The binder covers a patch on a putative pterin-4-alpha-carbinolamine dehydratase where a helix runs beside an exposed strand, with a loop at each end. The starting minibinder, 66 residues long, pairs its second strand with the target's and brings a helix and loops against the rest. All structures and binding effects here come from prediction rather than experiment.

Target: MKDVSLNLANQKCIPCSGLTPKLKGKEIQELFKQLKPGWKLEEDRHLEKEYQFPDFAQALKFTNDIGKIAEKEGHHPDIYLSWGKVKLKIWTHKINGLSNSDFILAAKCDEEYPQFSINKEL

Starting binder: SPFFAFGGGWVVRLERADDEASRRRLLEALPAPLQDLTEAQRRELDRILKPGKYEVVIRWDPAAAQ

The predicted pose of the binder on its target:
Amino acid sequence: MKDVSLNLANQKCIPCSGLTPKLKGKEIQELFKQLKPGWKLEEDRHLEKEYQFPDFAQALKFTNDIGKIAEKEGHHPDIYLSWGKVKLKIWTHKINGLSNSDFILAAKCDEEYPQFSINKEL
Amino acid sequence: SPFFAFGGGWVVRLERADDEASRRRLLEALPAPLQDLTEAQRRELDRILKPGKYEVVIRWDPAAAQ
Repeated sequence: MKDVSLNLANQKCIPCSGLTPKLKGKEIQELFKQLKPGWKLEEDRHLEKEYQFPDFAQALKFTNDIGKIAEKEGHHPDIYLSWGKVKLKIWTHKINGLSNSDFILAAKCDEEYPQFSINKEL
Repeated sequence: SPFFAFGGGWVVRLERADDEASRRRLLEALPAPLQDLTEAQRRELDRILKPGKYEVVIRWDPAAAQ
């Protein structure tokens, strides 16, 4: 389903205690299938995706937009910003693994990217 | 390189800067904590930051939010 990622993107990240059980194999796969293409699972511990941009200024604007989402949701990615590129690494530090909020944040970040993906030739 | 407080709980580190002057210039050109750039800031960053020279690593650290 092309719109299945909106189910995640429309949810709120829920605060996680250190006692919250981390997601496991089947749970991770069911959520991972709902994400748009380009996400990678790193040993069931991190979600990782790389986004491309025409220059540094657009990559930085995306970074700022992601930062605003992270502040609003209370859930924060690691951000690797360079000229024309942003890589996100998303995980839940308190449990050293993945939670529902990681997939929700990933989907929300994907929703910010379409405004940057079109090459507008002048 | 060590992480620096960037404001609002964010910390930042610059990787692959070739010299101290370039690193200092980059840090001075970065915007305050994840806010929209002014047009002047955008132009300055594009002038300074060349493809493939630098990577900015940004992480959340609650201790830095003070």

Each variant is made from, and compared with, the best design so far, called the parent.

## Variant 1: Q35D/R42F/W60Y

The binder's Q35 makes a backbone hydrogen bond to target N64, its R42 rests on target A57, and its W60 meets target E71 and H76. With all three edited, predicted binding is stronger, and this becomes the parent.

The pose shifts. D35 loses its contact and Y60 keeps only H76, but F42 spans the target's F56, A57 and L60, and binder D46 gains a hydrogen bond to target W83. An aromatic ring plausibly suits that nonpolar patch better than arginine, though no edit is tested alone.

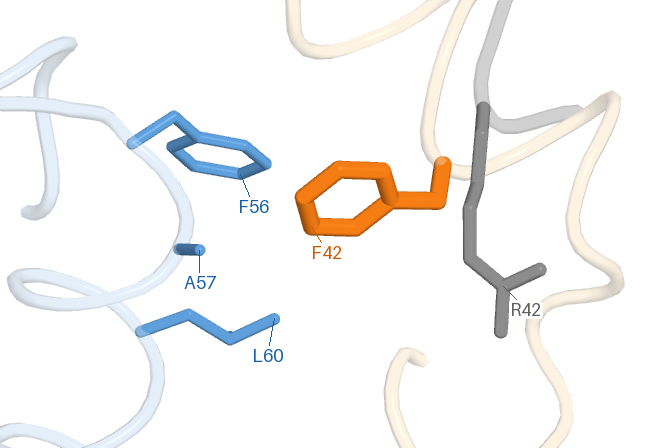
R42F by target F56, A57 and L60, with the old binder laid onto the new pose (old side chain gray, new orange, target blue). Only one of the repeated predictions is pictured each time, with dashes for its possible hydrogen bonds; the description keeps to bonds found in a majority of the models.

## Variant 2: F3Y/L27S

Both edits fall in binder loops, where F3 grazes target N64 and L27 has no lasting contact. The pair is predicted to strengthen binding and is kept. Neither new residue holds onto the target, so the contacts leave the gain unexplained.

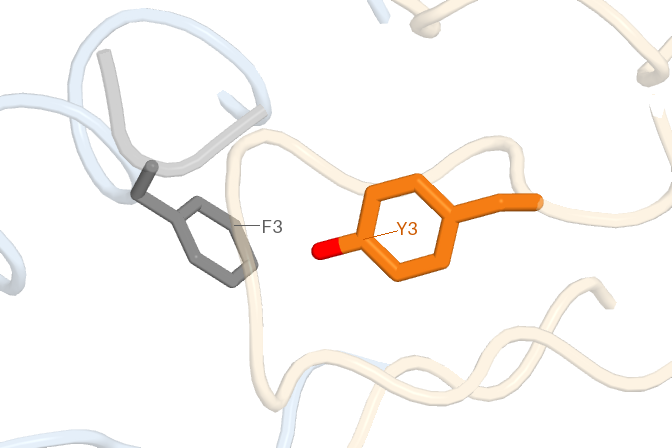
F3Y, with the old binder laid onto the new pose and no target residue near enough to draw.

## Variant 3: W10H/L34N/L45R

On the binder's first strand, W10 lies against target A70 and H76 and hydrogen-bonds to E71. Binder L34 touches target L60 and bonds to N64 through its backbone, while helix residue L45 meets target F56.

This variant is expected to be a much weaker binder. No reliable pose emerges, perhaps because three hydrophobic contacts turn polar at once.

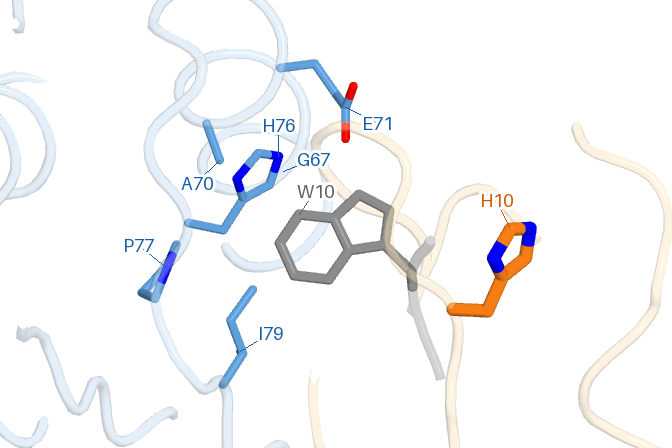
W10H laid onto the parent's pose, among target G67, A70, E71, H76, P77 and I79.

## Variant 4: F6L/D46P/V56Y

Binder loop residue F6 nestles among target T63, N64, G67 and I79. The binder's D46 touches target F56 and bonds to W83, and its V56 pairs with target L81.

Predicted binding is far weaker. The pose moves, and L6, P46 and F42 all lose contact, although Y56 keeps the backbone pairing and reaches target F56. Proline may also distort the binder's helix.

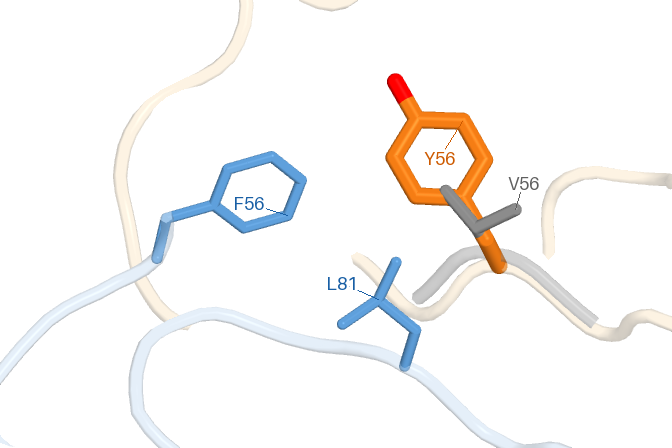
V56Y beside target F56 and L81.

## Variant 5: L34D/Y54F/V56A/I58W

Binder L34 sits on target L60 and N64. Along the binder's second strand, Y54 has no steady partner, while V56 and I58 pair with and lean on target L81 and I79, respectively.

The edits are predicted to weaken binding sharply. D34 lets go and F54 only skims the target. The backbone pairing survives, but A56 no longer packs and W58 moves onto L81, suggesting that side-chain fit matters along with pairing.

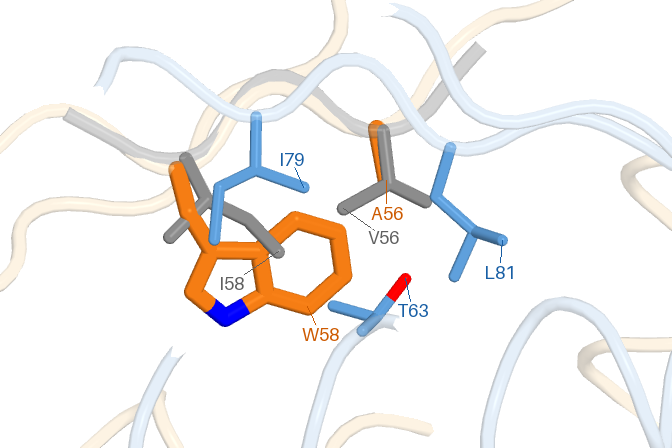
I58W and V56A near target T63, I79 and L81.

## Variant 6: F42Y/D46R/Y60W

In the binder, F42 covers target F56, A57 and L60, D46 engages target F56 and W83, and Y60 rests on target H76.

Much weaker binding is predicted. Both new rings keep their partners, and R46 still touches F56, but the hydrogen bond to W83 is gone. That is a plausible cost, since aspartate can accept a bond from tryptophan's NH and arginine's side chain cannot.

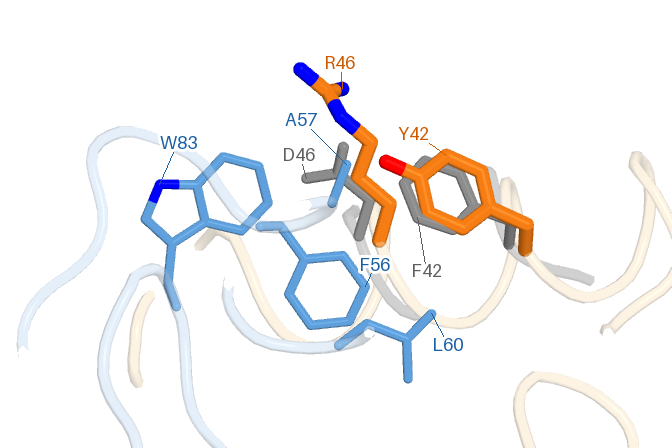
F42Y and D46R with target F56, A57, L60 and W83.

## Variant 7: A5P/V12P/P31L

Binder A5 and P31 lie in loops and V12 in the first strand, none in steady contact with the target. The result is expected to be a weaker binder.

P5 reaches target G67, while binder F6 loses target T63. P12 stays off the interface, but proline lacks a backbone NH and could unsettle the binder's sheet.

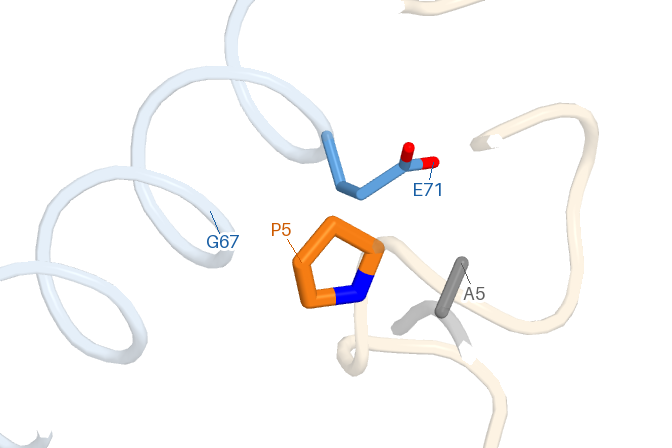
A5P near target G67 and E71, with the old binder laid onto the new pose.

## Variant 8: D35P/D46E/L49A

Binder D35 touches target N64 in the current parent. Binder D46 and L49 both meet target F56, with D46 also bonding to W83.

Predicted binding comes out far weaker. P35 only grazes N64, and A49 offers F56 a smaller side chain. E46 touches F56 and W83 without the hydrogen bond, hinting that length matters here as well as charge.

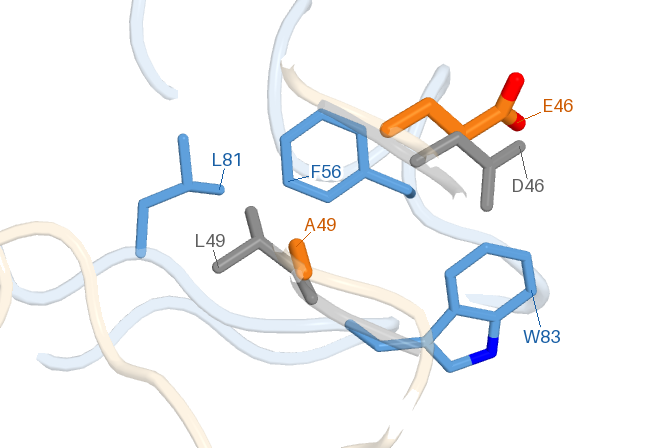
D46E and L49A beside target F56, L81 and W83.

## Variant 9: L45I/L49F/Y54W

The binder's helix presses L45 and L49 against target F56, while its strand residue Y54 has no regular partner. These edits are predicted to weaken binding greatly.

I45 keeps its contact, but F49 leaves F56 and W54 moves onto target F56, S82 and W83. Binder K50 loses W83. The larger rings may be displacing a better arrangement.

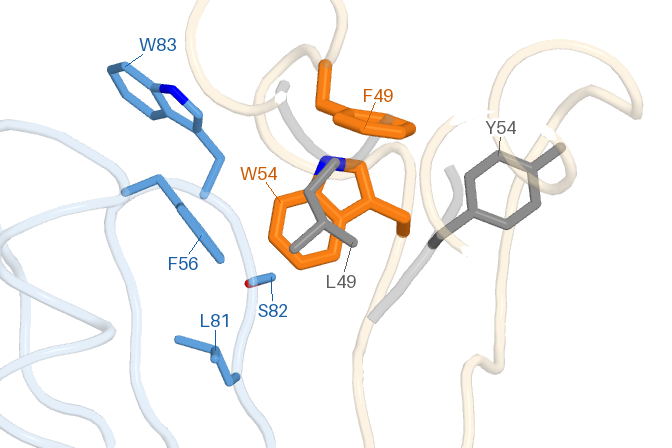
Y54W and L49F around target F56, L81, S82 and W83.

## Variant 10: A5P/L26D/P31L

Binder A5, L26 and P31 are loop residues without steady target contacts. Here predicted binding is stronger, and all three edits carry forward.

P5 settles against target G67 and K68, perhaps stiffening its loop, and binder E55 gains a hydrogen bond to target S82. D26 and L31 stay off the interface. Variant 7 shares two of these edits, so either V12P hurt there, L26D helps here, or both.

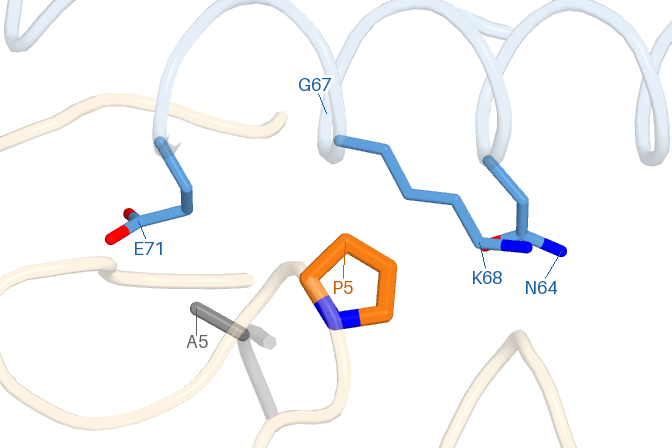
A5P by target N64, G67, K68 and E71, with the old binder laid onto the new pose.

## Variant 11: L45Y/D46M/V56L

Binder L45 and D46 both contact target F56, D46 bonds to target W83, and binder V56 lies against target L81. The variant is expected to be a far weaker binder.

L56 keeps its contacts, but Y45 leaves F56, M46 makes no bond to W83, and binder P5 comes off the target's helix. Losses at both ends of the site may add up.

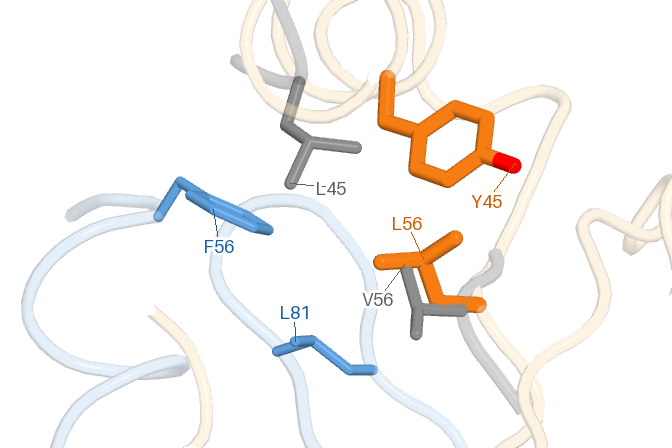
V56L and L45Y near target F56 and L81.

## Variant 12: L34Y/K50V/Y60L

The binder's L34 holds target L60 and N64, its K50 lies on target W83, and its Y60 meets target H76. Once they are edited, predicted binding is much weaker.

The new leucine still reaches H76, but Y34 detaches and V50 hardly touches W83. Tyrosine may be a poor shape for position 34, and valine too short for 50.

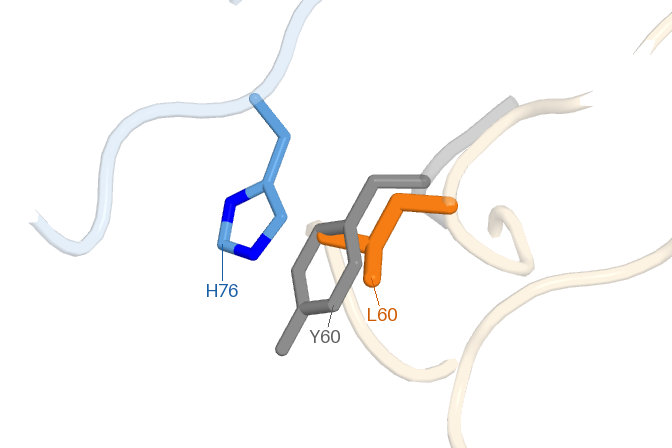
Y60L beside target H76.

## Variant 13: F42Y/L45K/E55D/P62S

Binder F42 spans target F56, A57 and L60, with binder L45 also on F56. On the second strand, binder E55 touches target Y80 and bonds to S82, while loop residue P62 has no steady partner.

The combination is predicted to weaken binding substantially. Y42 loses L60, and the shorter D55 only brushes the target's strand. K45 stays on F56 but brings a charge that probably suits the nonpolar patch poorly.

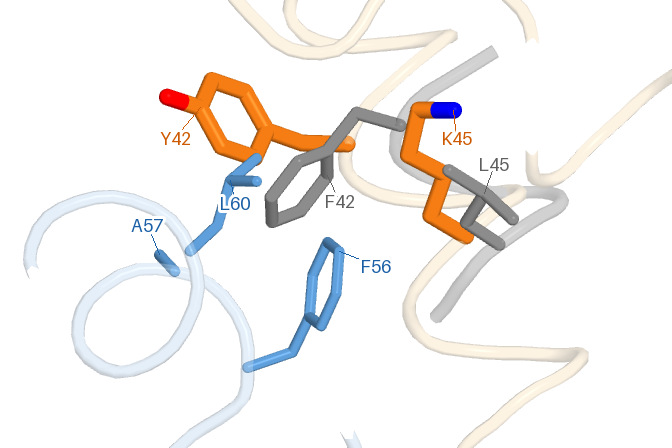
F42Y and L45K against target F56, A57 and L60.

## Variant 14: P5S/L49E/K50E

Binder P5 rests on target G67 and K68, binder L49 on target F56, and binder K50 on target W83. A much weaker binder is expected from these edits.

S5 hydrogen-bonds to target N64, while binder L34 loses its hold on N64 and L60. E49 trades F56 for W83, which E50 only skims. The new polar contacts apparently cannot make up for the lost packing.

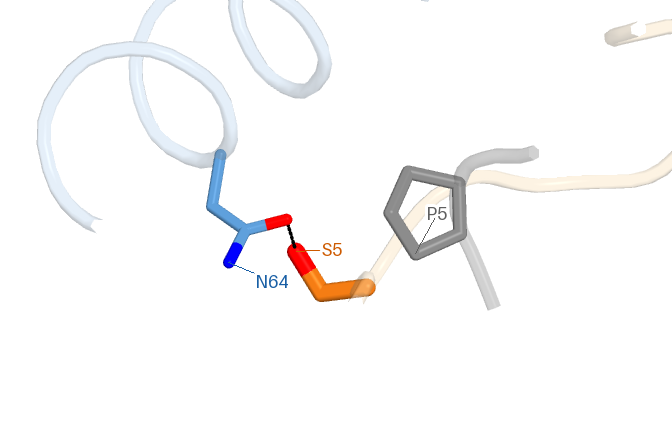
P5S next to target N64, with the old binder laid onto the new pose.

## Variant 15: F6L/F42M/V56L

The binder's F6 contacts target T63, N64, G67 and I79, its F42 covers target F56, A57 and L60, and its V56 meets target L81. Predicted binding is weaker.

M42 and L56 retain their partners. L6 loses contact, as in variant 4, and neighboring P5 lifts away too, suggesting that the phenylalanine anchors this loop.

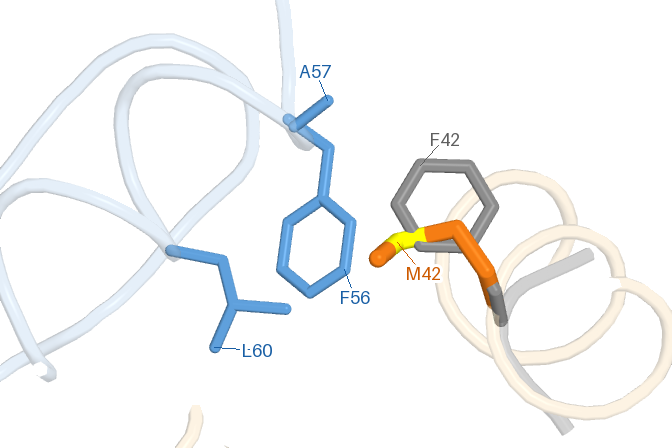
F42M with target F56, A57 and L60.

## Variant 16: F4Y/S22A/E28R/P51S

Binder F4 and E28 sit in loops, S22 in the first helix and P51 in the second, all without lasting target contacts. This variant is expected to be a stronger binder and replaces the parent.

Y4 brushes target N64, and binder L49 adds a contact with target W83. The other new residues stay clear, so the benefit may be indirect; alanine, for example, favors helices more than serine does.

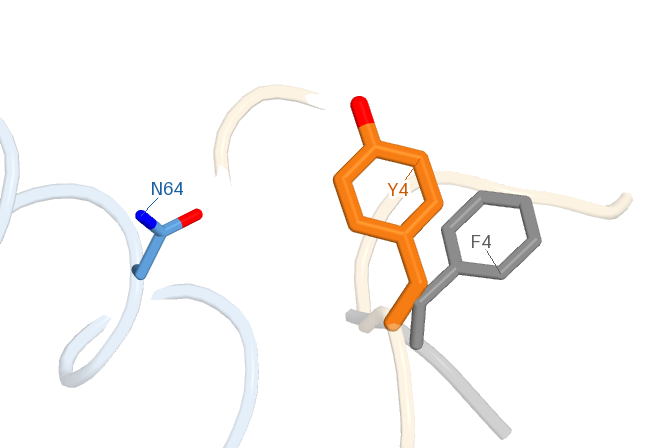
F4Y near target N64.

## Variant 17: L37K/D46R/Y60L

Binder loop residue L37 grazes target L60, binder D46 engages target F56 and W83, and binder Y60 touches target H76. The edits are predicted to weaken binding severely.

K37 loses contact, the leucine keeps H76, and binder L49 slips off W83. R46 touches both its partners without the hydrogen bond. Every replacement for D46 has lost that bond, making it a likely cause, though always alongside other edits.

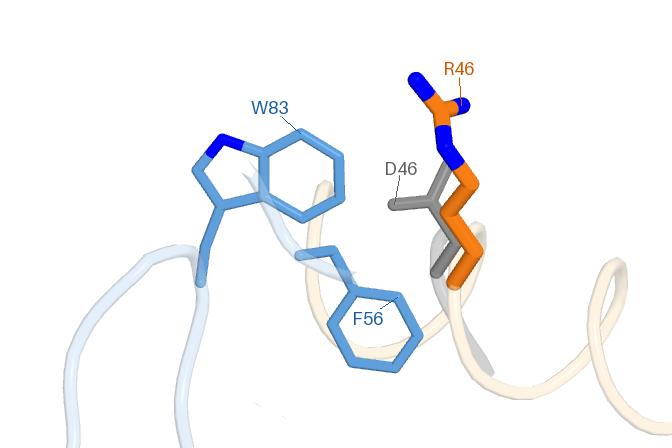
D46R against target F56 and W83.

## What the target wants

Variant 16 is the best design overall, carrying the edits of variants 1, 2, 10 and 16. Its modelled interface is confident, and its predicted binding is much stronger than the starting design's.

Final binder: SPYYPFGGGWVVRLERADDEAARRRDSRALLAPLDDLTEAQFRELDRILKSGKYEVVIRYDPAAAQ

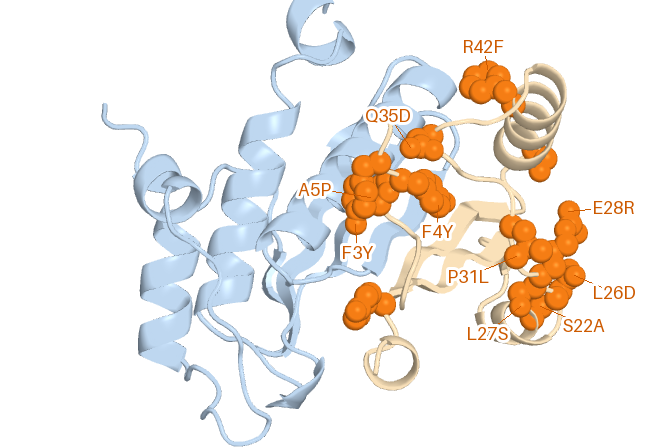
The final complex, with the target pale blue, the binder pale orange and side chains that differ from the start as orange spheres.

The predictions favor a hydrophobic cover for target F56, A57 and L60, built from phenylalanine at binder position 42 and leucines at 34, 45 and 49. Beside it, target W83 takes a hydrogen bond from the short acidic side chain of binder D46 and packing from binder L49 and K50.

Along the target's strand, they favor backbone pairing with L81 and I79 through the branched, nonpolar binder residues V56 and I58, with binder E55 long enough to reach target S82. The remaining surface suits rings: binder P5 and F6 on the helix around target G67, binder W10 bonding to target E71, and binder Y60 on target H76.

Because edits always came in groups, these preferences are inferences. The predictions argue against replacing binder D46, shrinking its F6, adding charge or bulk at its three interface leucines, and putting proline into its first strand or the middle of its contact helix. They leave the most room for change at positions with little or no target contact.